# A minibinder at the edge of a FliW sheet

The starting design was a 63-residue minibinder that laid its third strand alongside a strand of the target and rested its helix on the neighbouring surface. The target was the flagellar assembly factor FliW from Actinomycetes. All structures here were modelled, and every statement about binding is a prediction drawn from those models, not a measurement.

Target sequence: MSHEVSHGDPADFTGSASALTLVEFAEPIAGFPNEQIYTLSTIDDAGAFFSLRAAASPELRFILTPPALFFPQYAPKLDETLLSTIGAPDESDVLLFAILTVQKSISDATANLRAPIALCRSTGRAVQVVLDDESLSFREAIDR

Starting design: NPPIVLRVRVVLPSGNTFEVEVDEDGRLSVSEFYSDSEEERRDYLRALEATIRAIRENWLARR

This is the structural model for those sequences.
């Protein structure tokens, strides 16, 4: 996989090394039952796209976007069961990410708005939740 | 980004190392790790899980 980052930064100088945020899934992502610990990093300078990689098997990689960047009115209600599952004290501690499916380029990418990843930033715990709103698409185009 | 308040360096049976960091808000991060060895990847995952648990149970829980 040409996206593997070369390791071997031995520098232990002031400031953090290139460190990747840890994300622990309360339940495995659908279809990937053997992976619960992931790393999350930004792909672009603007913070529009993120790479979510399984920590022990980094070839397993999801491309994510905060859905409000492309869908400004996207504001699903998050119930107390979801909040409890990821240890969030309230909705303000939850970050939402849509999994992107990219075929040829980002211009033809679709976002899964129906089953976002909810991440609690204070606990680092996450879960993929299927929302009850049937108007939300599993494959919503991001290029308008 | 909040400052780092804890940095744990972990040494694997192979001799390779990784670091887990905790910021002021209690968020954890890890240095990049890659191995072609299935055995080393298993060791890494085991060590990573143990380190996360130790940080959460013994350090963060006591603050």
């Amino acid at each position: 996989m040409s996206h593997e980052v070369s390791h071997g930064d031995p520098a232990d100088f002031t400031g953090s090394a290139s460190a990747l945020t840890l994300v622990e899934f309360a339940e495995p992502i659908a279809g990937f039952p053997n992976e619960q610990i992931y790393t999350l990093s930004t792909i672009d300078d603007a913070g529009a796209f993120f790479s979510l990689r399984a920590a022990a098997s980094p070839e397993l990689r999801f491309i994510l976007t905060p859905p409000a960047l492309f869908f400004p009115q996207y504001a699903p209600k998050l119930d107390e069961t979801l909040l409890s599952t990821i240890g969030a004290p309230d909705e303000s501690d939850v970050l939402l990410f849509a999994i992107l499916t990219v075929q040829k380029s980002i211009s033809d990418a679709t976002a899964n708005l129906r089953a976002p990843i909810a991440l609690c930033r204070s606990t680092g715990r996450a879960v993929q939740v299927v929302l009850d709103d049937e108007s939300l698409s599993f494959r919503e185009a991001i290029d308008r | 980004n909040p400052p780092i308040v804890l940095r744990v360096r972990v040494v694997l049976p192979s001799g390779n190392t990784f670091e887990v960091e905790v910021d002021e808000d209690g968020r954890l991060s890890v240095s990049e790790f890659y191995s072609d060895s299935e055995e080393e990847r298993r060791d890494y995952l085991r060590a990573l899980e143990a380190t996360i648990r130790a940080i959460r149970e013994n350090w963060l829980a006591r603050r």

On the binder's third strand, Leu28 and Val30 made backbone hydrogen bonds with FliW Leu22 and Leu20, respectively. Along the helix, binder Tyr44 and Leu45 met the target loop carrying Ala55 and Ala56, while binder Leu48, Glu49 and Ile52 covered FliW Leu22 and Ile37. Farther along, binder Arg56 formed a salt bridge with FliW Glu24.

Each mutant was made from, and compared with, the best design up to that point, called the parent. All mutations were in the binder.

## The pairing strand and its surroundings

The first mutant changed serine 29 to methionine and tyrosine 44 to methionine. The serine had touched FliW Ala19 from the third strand, and the tyrosine had lain against FliW Ala55 and Ala56. This mutant was expected to be a weaker binder. It could not be placed reliably on the target, so there were no contacts to show which mutation was responsible.

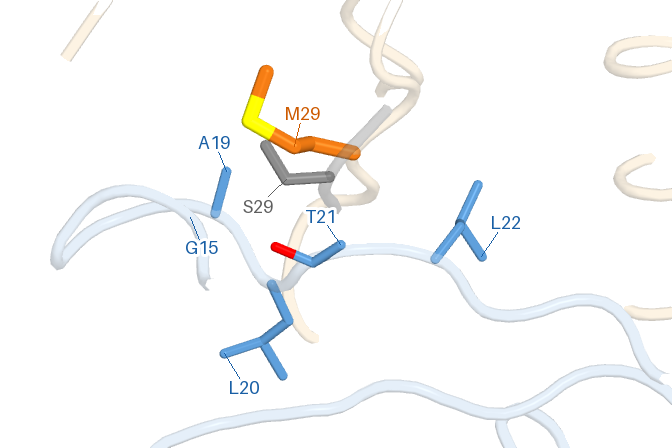
Serine 29 to methionine near FliW Ala19, Leu20 and Thr21, with the old side chain in gray, the new one in orange and target residues in blue. Dashes in these pictures mark polar contacts in a single prediction; only those that persist from model to model count as bonds in the text.

Serine 29 to leucine was paired with arginine 56 to histidine. The serine had sat against FliW Ala19, and the arginine had engaged both FliW Glu24 and the backbone of FliW Thr123. The predicted effect was negative, and no dependable pose emerged. Histidine is shorter than arginine and mostly uncharged, so it may have given up the salt bridge, although a bulkier residue at position 29 could also have been the problem.

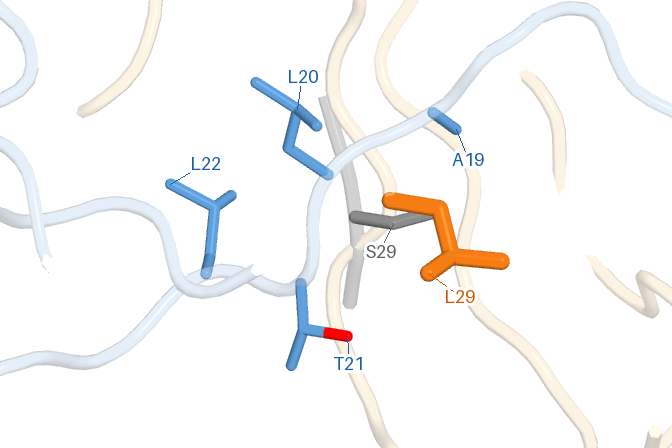
Serine 29 to leucine, laid onto the parent's pose beside FliW Ala19, Leu20, Thr21 and Leu22.

Another mutant combined arginine 9 to valine, in the first strand, with phenylalanine 33 to asparagine, in a loop. Neither original residue had been in steady contact with FliW. A weaker binder was predicted, with an uncertain placement. The contacts did not explain this result; an effect on the binder's own fold was one possibility.

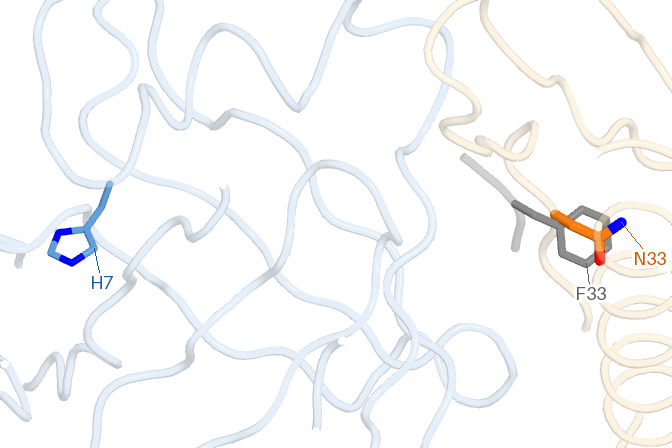
Phenylalanine 33 to asparagine, shown with FliW His7.

Arginine 7 to methionine came with arginine 27 to tyrosine. Binder Arg7, in the first strand, had no lasting target contact, while binder Arg27, in the third, lay close to the similarly charged FliW Arg121. The predicted effect was negative, and the model did not settle on a pose. Any benefit from separating the positive charges was apparently outweighed by some other cost of the pair.

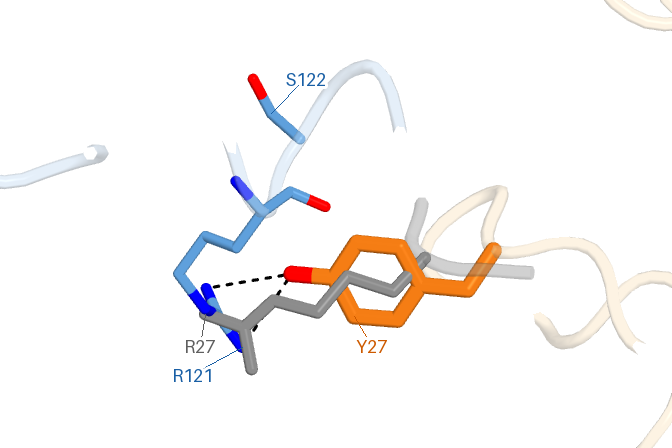
Arginine 27 to tyrosine near FliW Arg121 and Ser122.

## The helix face

Within the helix, tyrosine 44 to phenylalanine was tried with isoleucine 52 to lysine. The tyrosine had rested on FliW Ala55 and Ala56, and the isoleucine on FliW Leu22 and Ile37. The mutant was expected to be a far weaker binder and had no trustworthy pose. Lysine was the likelier cause, since it would have brought a charge onto a hydrophobic patch.

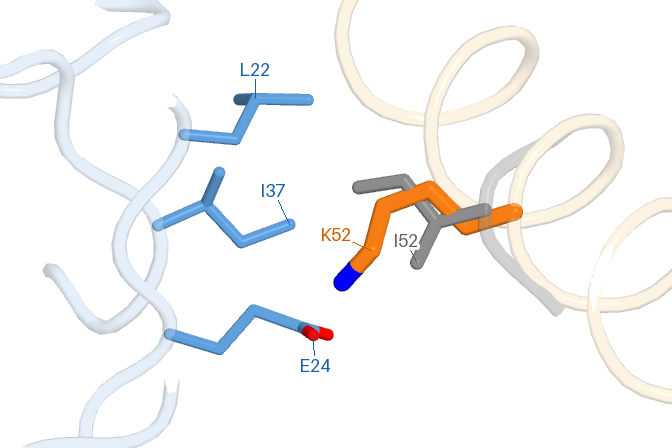
Isoleucine 52 to lysine, overlaid on the parent's pose with FliW Leu22, Glu24 and Ile37.

Tyrosine 44 to phenylalanine was also tried with glutamate 49 to arginine. The tyrosine had covered the target's two alanines, and the glutamate had leaned on FliW Ile37. The predicted effect was positive, and this mutant replaced the starting design as the parent. Both new side chains kept the old partners. Elsewhere, binder Arg41 gained a salt bridge with FliW Glu59, binder Ser29 reached FliW Leu20, and binder Ile52 reached FliW Glu24. A ring without a hydroxyl may have suited the alanines better, and arginine may have suited a surface bearing acidic residues, but this mutant did not separate the two effects.

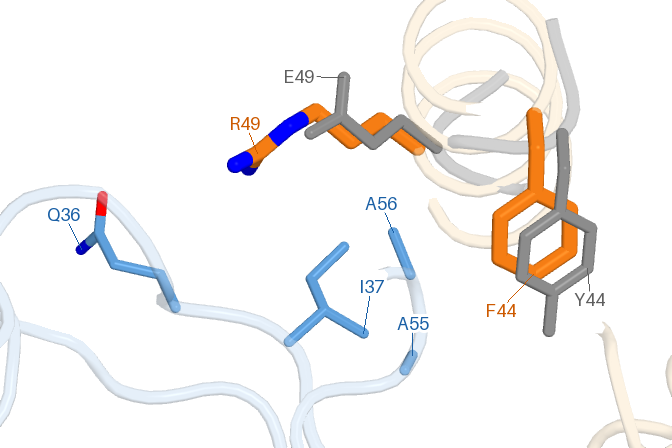
Tyrosine 44 to phenylalanine and glutamate 49 to arginine, with FliW Gln36, Ile37, Ala55 and Ala56.

## The surface around FliW Leu22

Valine 30 to methionine was made alone. The valine had touched FliW Leu22 while its backbone paired with FliW Leu20. The result was expected to be a stronger binder and became the parent. Methionine preserved both interactions and also reached FliW Thr39. Binder Ile52 picked up contact with FliW Ile37, and binder Ser29 lost its contact with FliW Leu20. The longer, flexible side chain probably filled space that valine could not reach, without disturbing the strand pairing.

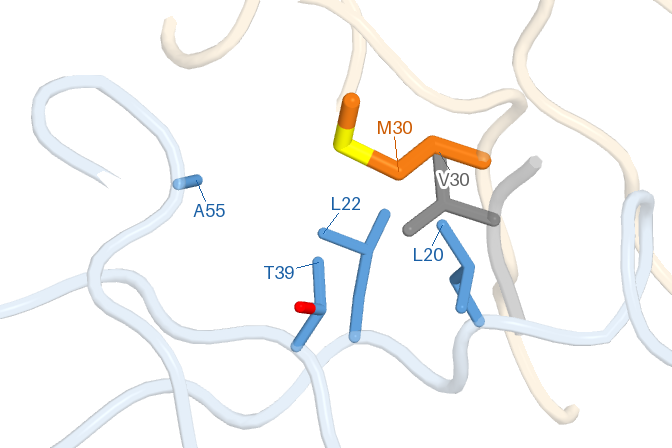
Valine 30 to methionine among FliW Leu20, Leu22, Thr39 and Ala55.

Leucine 48 to phenylalanine was combined with isoleucine 52 to asparagine. Both helix residues had pressed against FliW Leu22 and Ile37. The predicted effect was strongly negative, and the binder's position became uncertain. The ring may have been too bulky for the space, the asparagine too polar for the patch, or both.

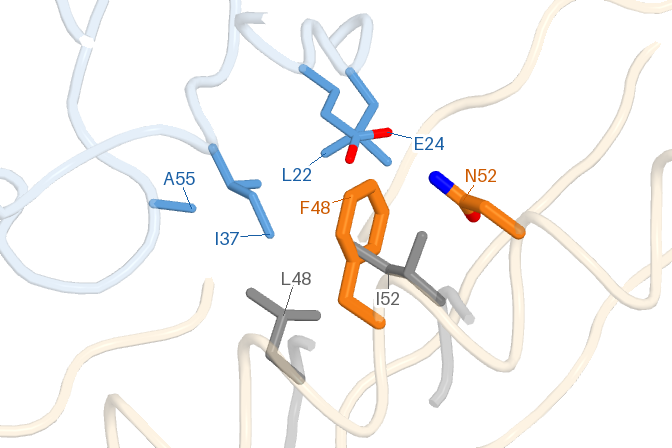
Leucine 48 to phenylalanine and isoleucine 52 to asparagine, with FliW Leu22, Glu24, Ile37 and Ala55.

## The binder's second strand

Asparagine 16 to serine and glutamate 21 to tyrosine altered two second-strand residues that had made no steady contact with the target. A stronger binder was predicted, and both mutations were carried into the parent. Binder Ser16 still had no regular partner, but binder Tyr21 now lay against FliW Ala19. The ring plausibly widened the interface at its edge, although its contribution was not tested apart from the serine's. Binder Ile52 meanwhile lost its contact with FliW Ile37.

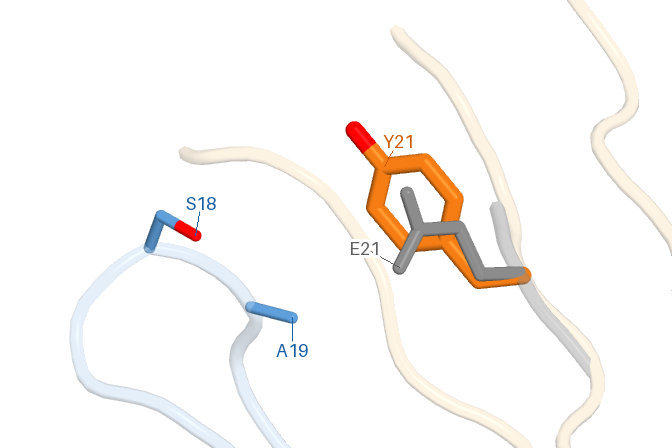
Glutamate 21 to tyrosine beside FliW Ser18 and Ala19.

## The ends of the helix and the loops

Phenylalanine 44 to tyrosine restored the hydroxyl on the ring that rested on FliW Ala55 and Ala56. This mutant was expected to be a far weaker binder. The tyrosine still touched both alanines, but the pose shifted, and binder Ile52 exchanged FliW Glu24 for Ile37. As a single mutation, it isolated a predicted preference for phenylalanine in this parent. The hydroxyl may have been hard to accommodate against a small nonpolar surface without moving the binder.

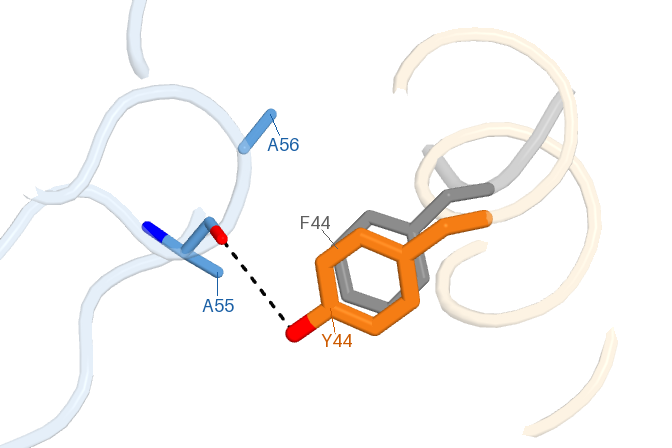
Phenylalanine 44 to tyrosine against FliW Ala55 and Ala56.

Arginine 41 to isoleucine and arginine 56 to glutamine changed opposite ends of the helix. Binder Arg41 had made a hydrogen bond to FliW Ser57 and a salt bridge with FliW Glu59, while binder Arg56 had held FliW Glu24 and the Thr123 backbone. The predicted effect was large and negative. The isoleucine settled against FliW Ala56, the glutamine only grazed FliW Thr123, and binder Ile52 parted from FliW Glu24. The new packing probably could not make up for the lost salt bridges and hydrogen bonds.

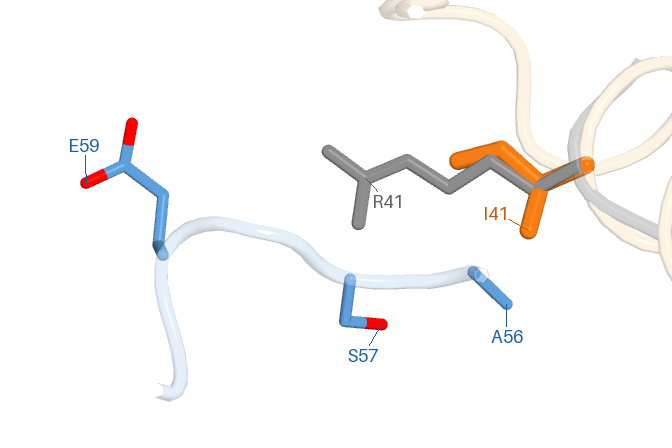
Arginine 41 to isoleucine near FliW Ala56, Ser57 and Glu59.

Asparagine 1 to glutamine was paired with glutamate 32 to arginine. The asparagine, at the chain's start, had no consistent target contact, and the glutamate had touched FliW Leu20 from a loop. The predicted effect was about neutral, so the parent was retained. The pose shifted, the glutamine found no steady partner, and the arginine just brushed FliW Leu20. Tolerance of a charge reversal suggested that position 32 contributed little.

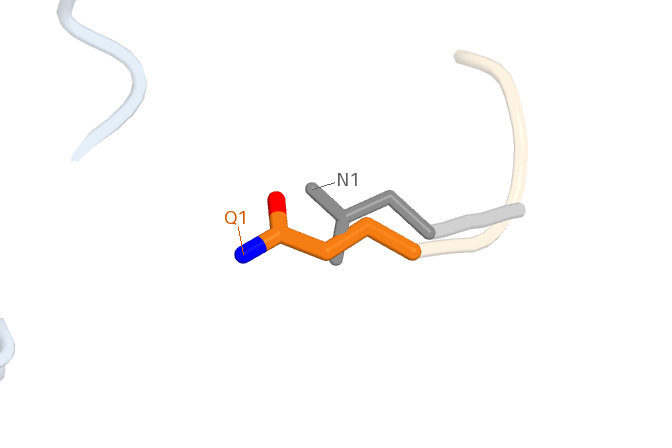
Asparagine 1 to glutamine, with the parent laid onto the mutant's pose and no target residue near enough to draw.

Arginine 41 to threonine was then combined with arginine 56 to glutamine. In the parent, the first arginine had engaged FliW Ser57 and Glu59, and the second FliW Glu24 and Thr123. A far weaker binder was expected. In a shifted pose, the threonine met FliW Ala56, the glutamine scarcely reached FliW Thr123, and binder Ile52 moved from FliW Glu24 to Ile37. Loss of the charge pairs was again the likely reason. Because both mutants at position 41 also carried Gln56, the cost could not be divided between the two arginines.

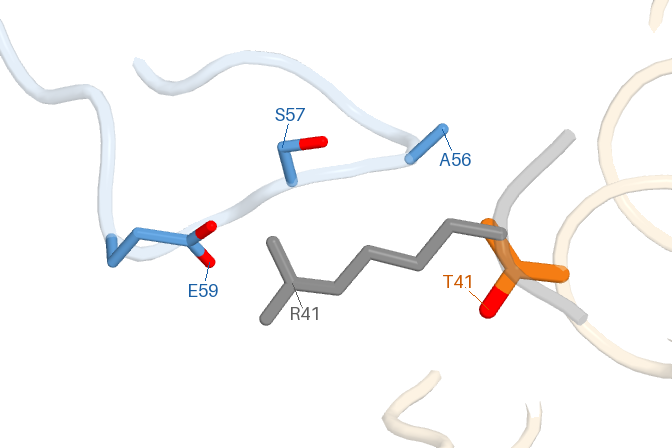
Arginine 41 to threonine near FliW Ala56, Ser57 and Glu59.

## Strand and helix contacts along the FliW sheet

Tyrosine 21 to phenylalanine came with leucine 48 to phenylalanine. The tyrosine had touched FliW Ala19, and the leucine FliW Leu22 and Ile37. The predicted effect was strongly negative, with no reliable placement on the target. Both mutants containing Phe48 had now fared badly, which pointed to crowding at the centre of the interface, though neither tested that mutation alone.

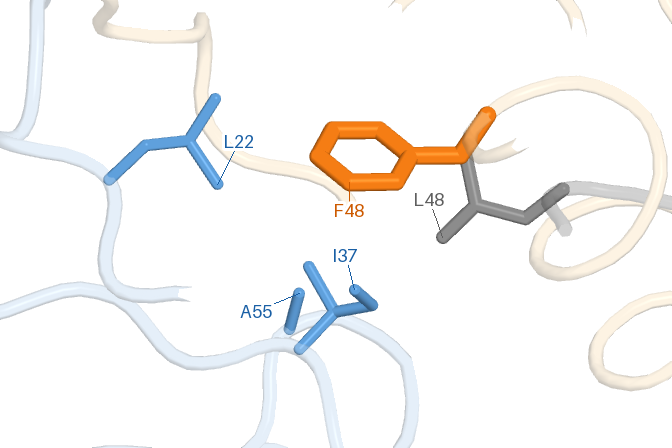
Leucine 48 to phenylalanine among FliW Leu22, Ile37 and Ala55.

Serine 29 to proline replaced the third-strand residue that sat against FliW Ala19. The mutant was expected to be a far weaker binder, and its pose could not be established. Proline lacks a backbone amide hydrogen and restricts the shape of the chain. Placed between the two residues that paired with the target's backbone, it probably distorted the strand.

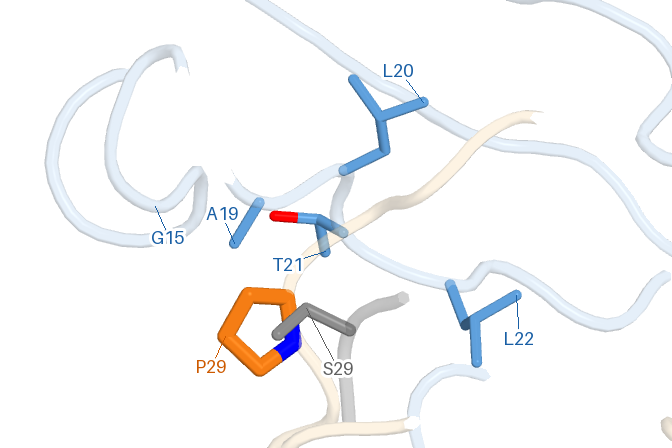
Serine 29 to proline, laid onto the parent's pose near FliW Ala19, Leu20, Thr21 and Leu22.

Methionine 30 to valine and arginine 49 to glutamate returned two positions to their starting residues. The methionine had paired with FliW Leu20 and touched FliW Leu22 and Thr39, while the arginine had rested on FliW Ile37 and formed a hydrogen bond to FliW Gln36. The predicted effect was negative. Valine kept the backbone pairing and the contact with FliW Leu22 but fell short of Thr39. Glutamate stayed on FliW Ile37 without bonding to Gln36, and binder Leu48 lost touch with FliW Ile37. This agreed with the earlier gain from methionine, but left the arginine's own contribution unresolved.

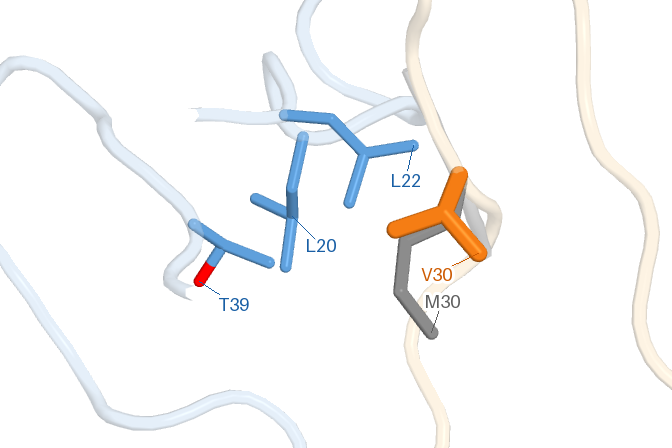
Methionine 30 to valine beside FliW Leu20, Leu22 and Thr39.

## The whole interface

The best design was the parent that emerged from the second-strand mutations, and it was expected to be a far stronger binder than the starting design. It carried asparagine 16 to serine, glutamate 21 to tyrosine, valine 30 to methionine, tyrosine 44 to phenylalanine and glutamate 49 to arginine. Its interface was modelled with confidence and also included binder Tyr34 against FliW Pro58 and binder Arg27 against FliW Phe13.

Final design: NPPIVLRVRVVLPSGSTFEVYVDEDGRLSMSEFYSDSEEERRDFLRALRATIRAIRENWLARR

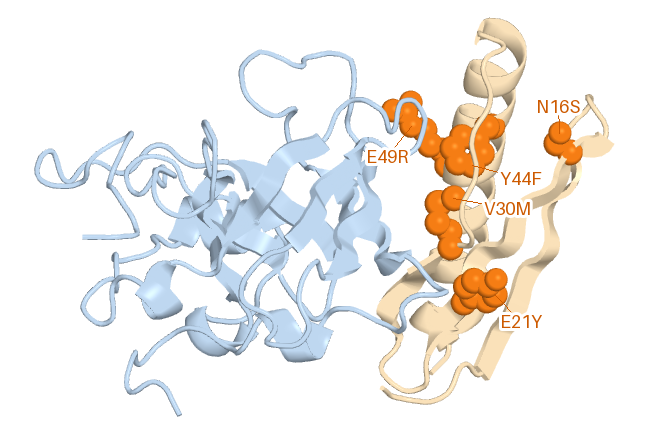
The final complex, with FliW in pale blue, the binder in pale orange and the side chains that differ from the start as orange spheres.

## What FliW wanted from a binder

The predictions favored an undistorted strand whose backbone at positions 28 and 30 paired with FliW Leu22 and Leu20, with a methionine at 30 long enough to reach FliW Thr39. On the helix, they favored phenylalanine at 44 against FliW Ala55 and Ala56, and aliphatic residues at 48 and 52 over the patch around FliW Leu22. Arginines at 41 and 56 flanked this nonpolar centre and paired with FliW Glu59 and Glu24. Binder Tyr21 and Arg49 added contacts at the edges, although each was favored only alongside another mutation.

The clearest things to avoid were proline at 29 and a ring hydroxyl at 44. On the less direct evidence of paired mutations, the predictions also disfavored large side chains at 29, an aromatic ring at 48, a polar or charged residue at 52, and the joint loss of the arginines at 41 and 56.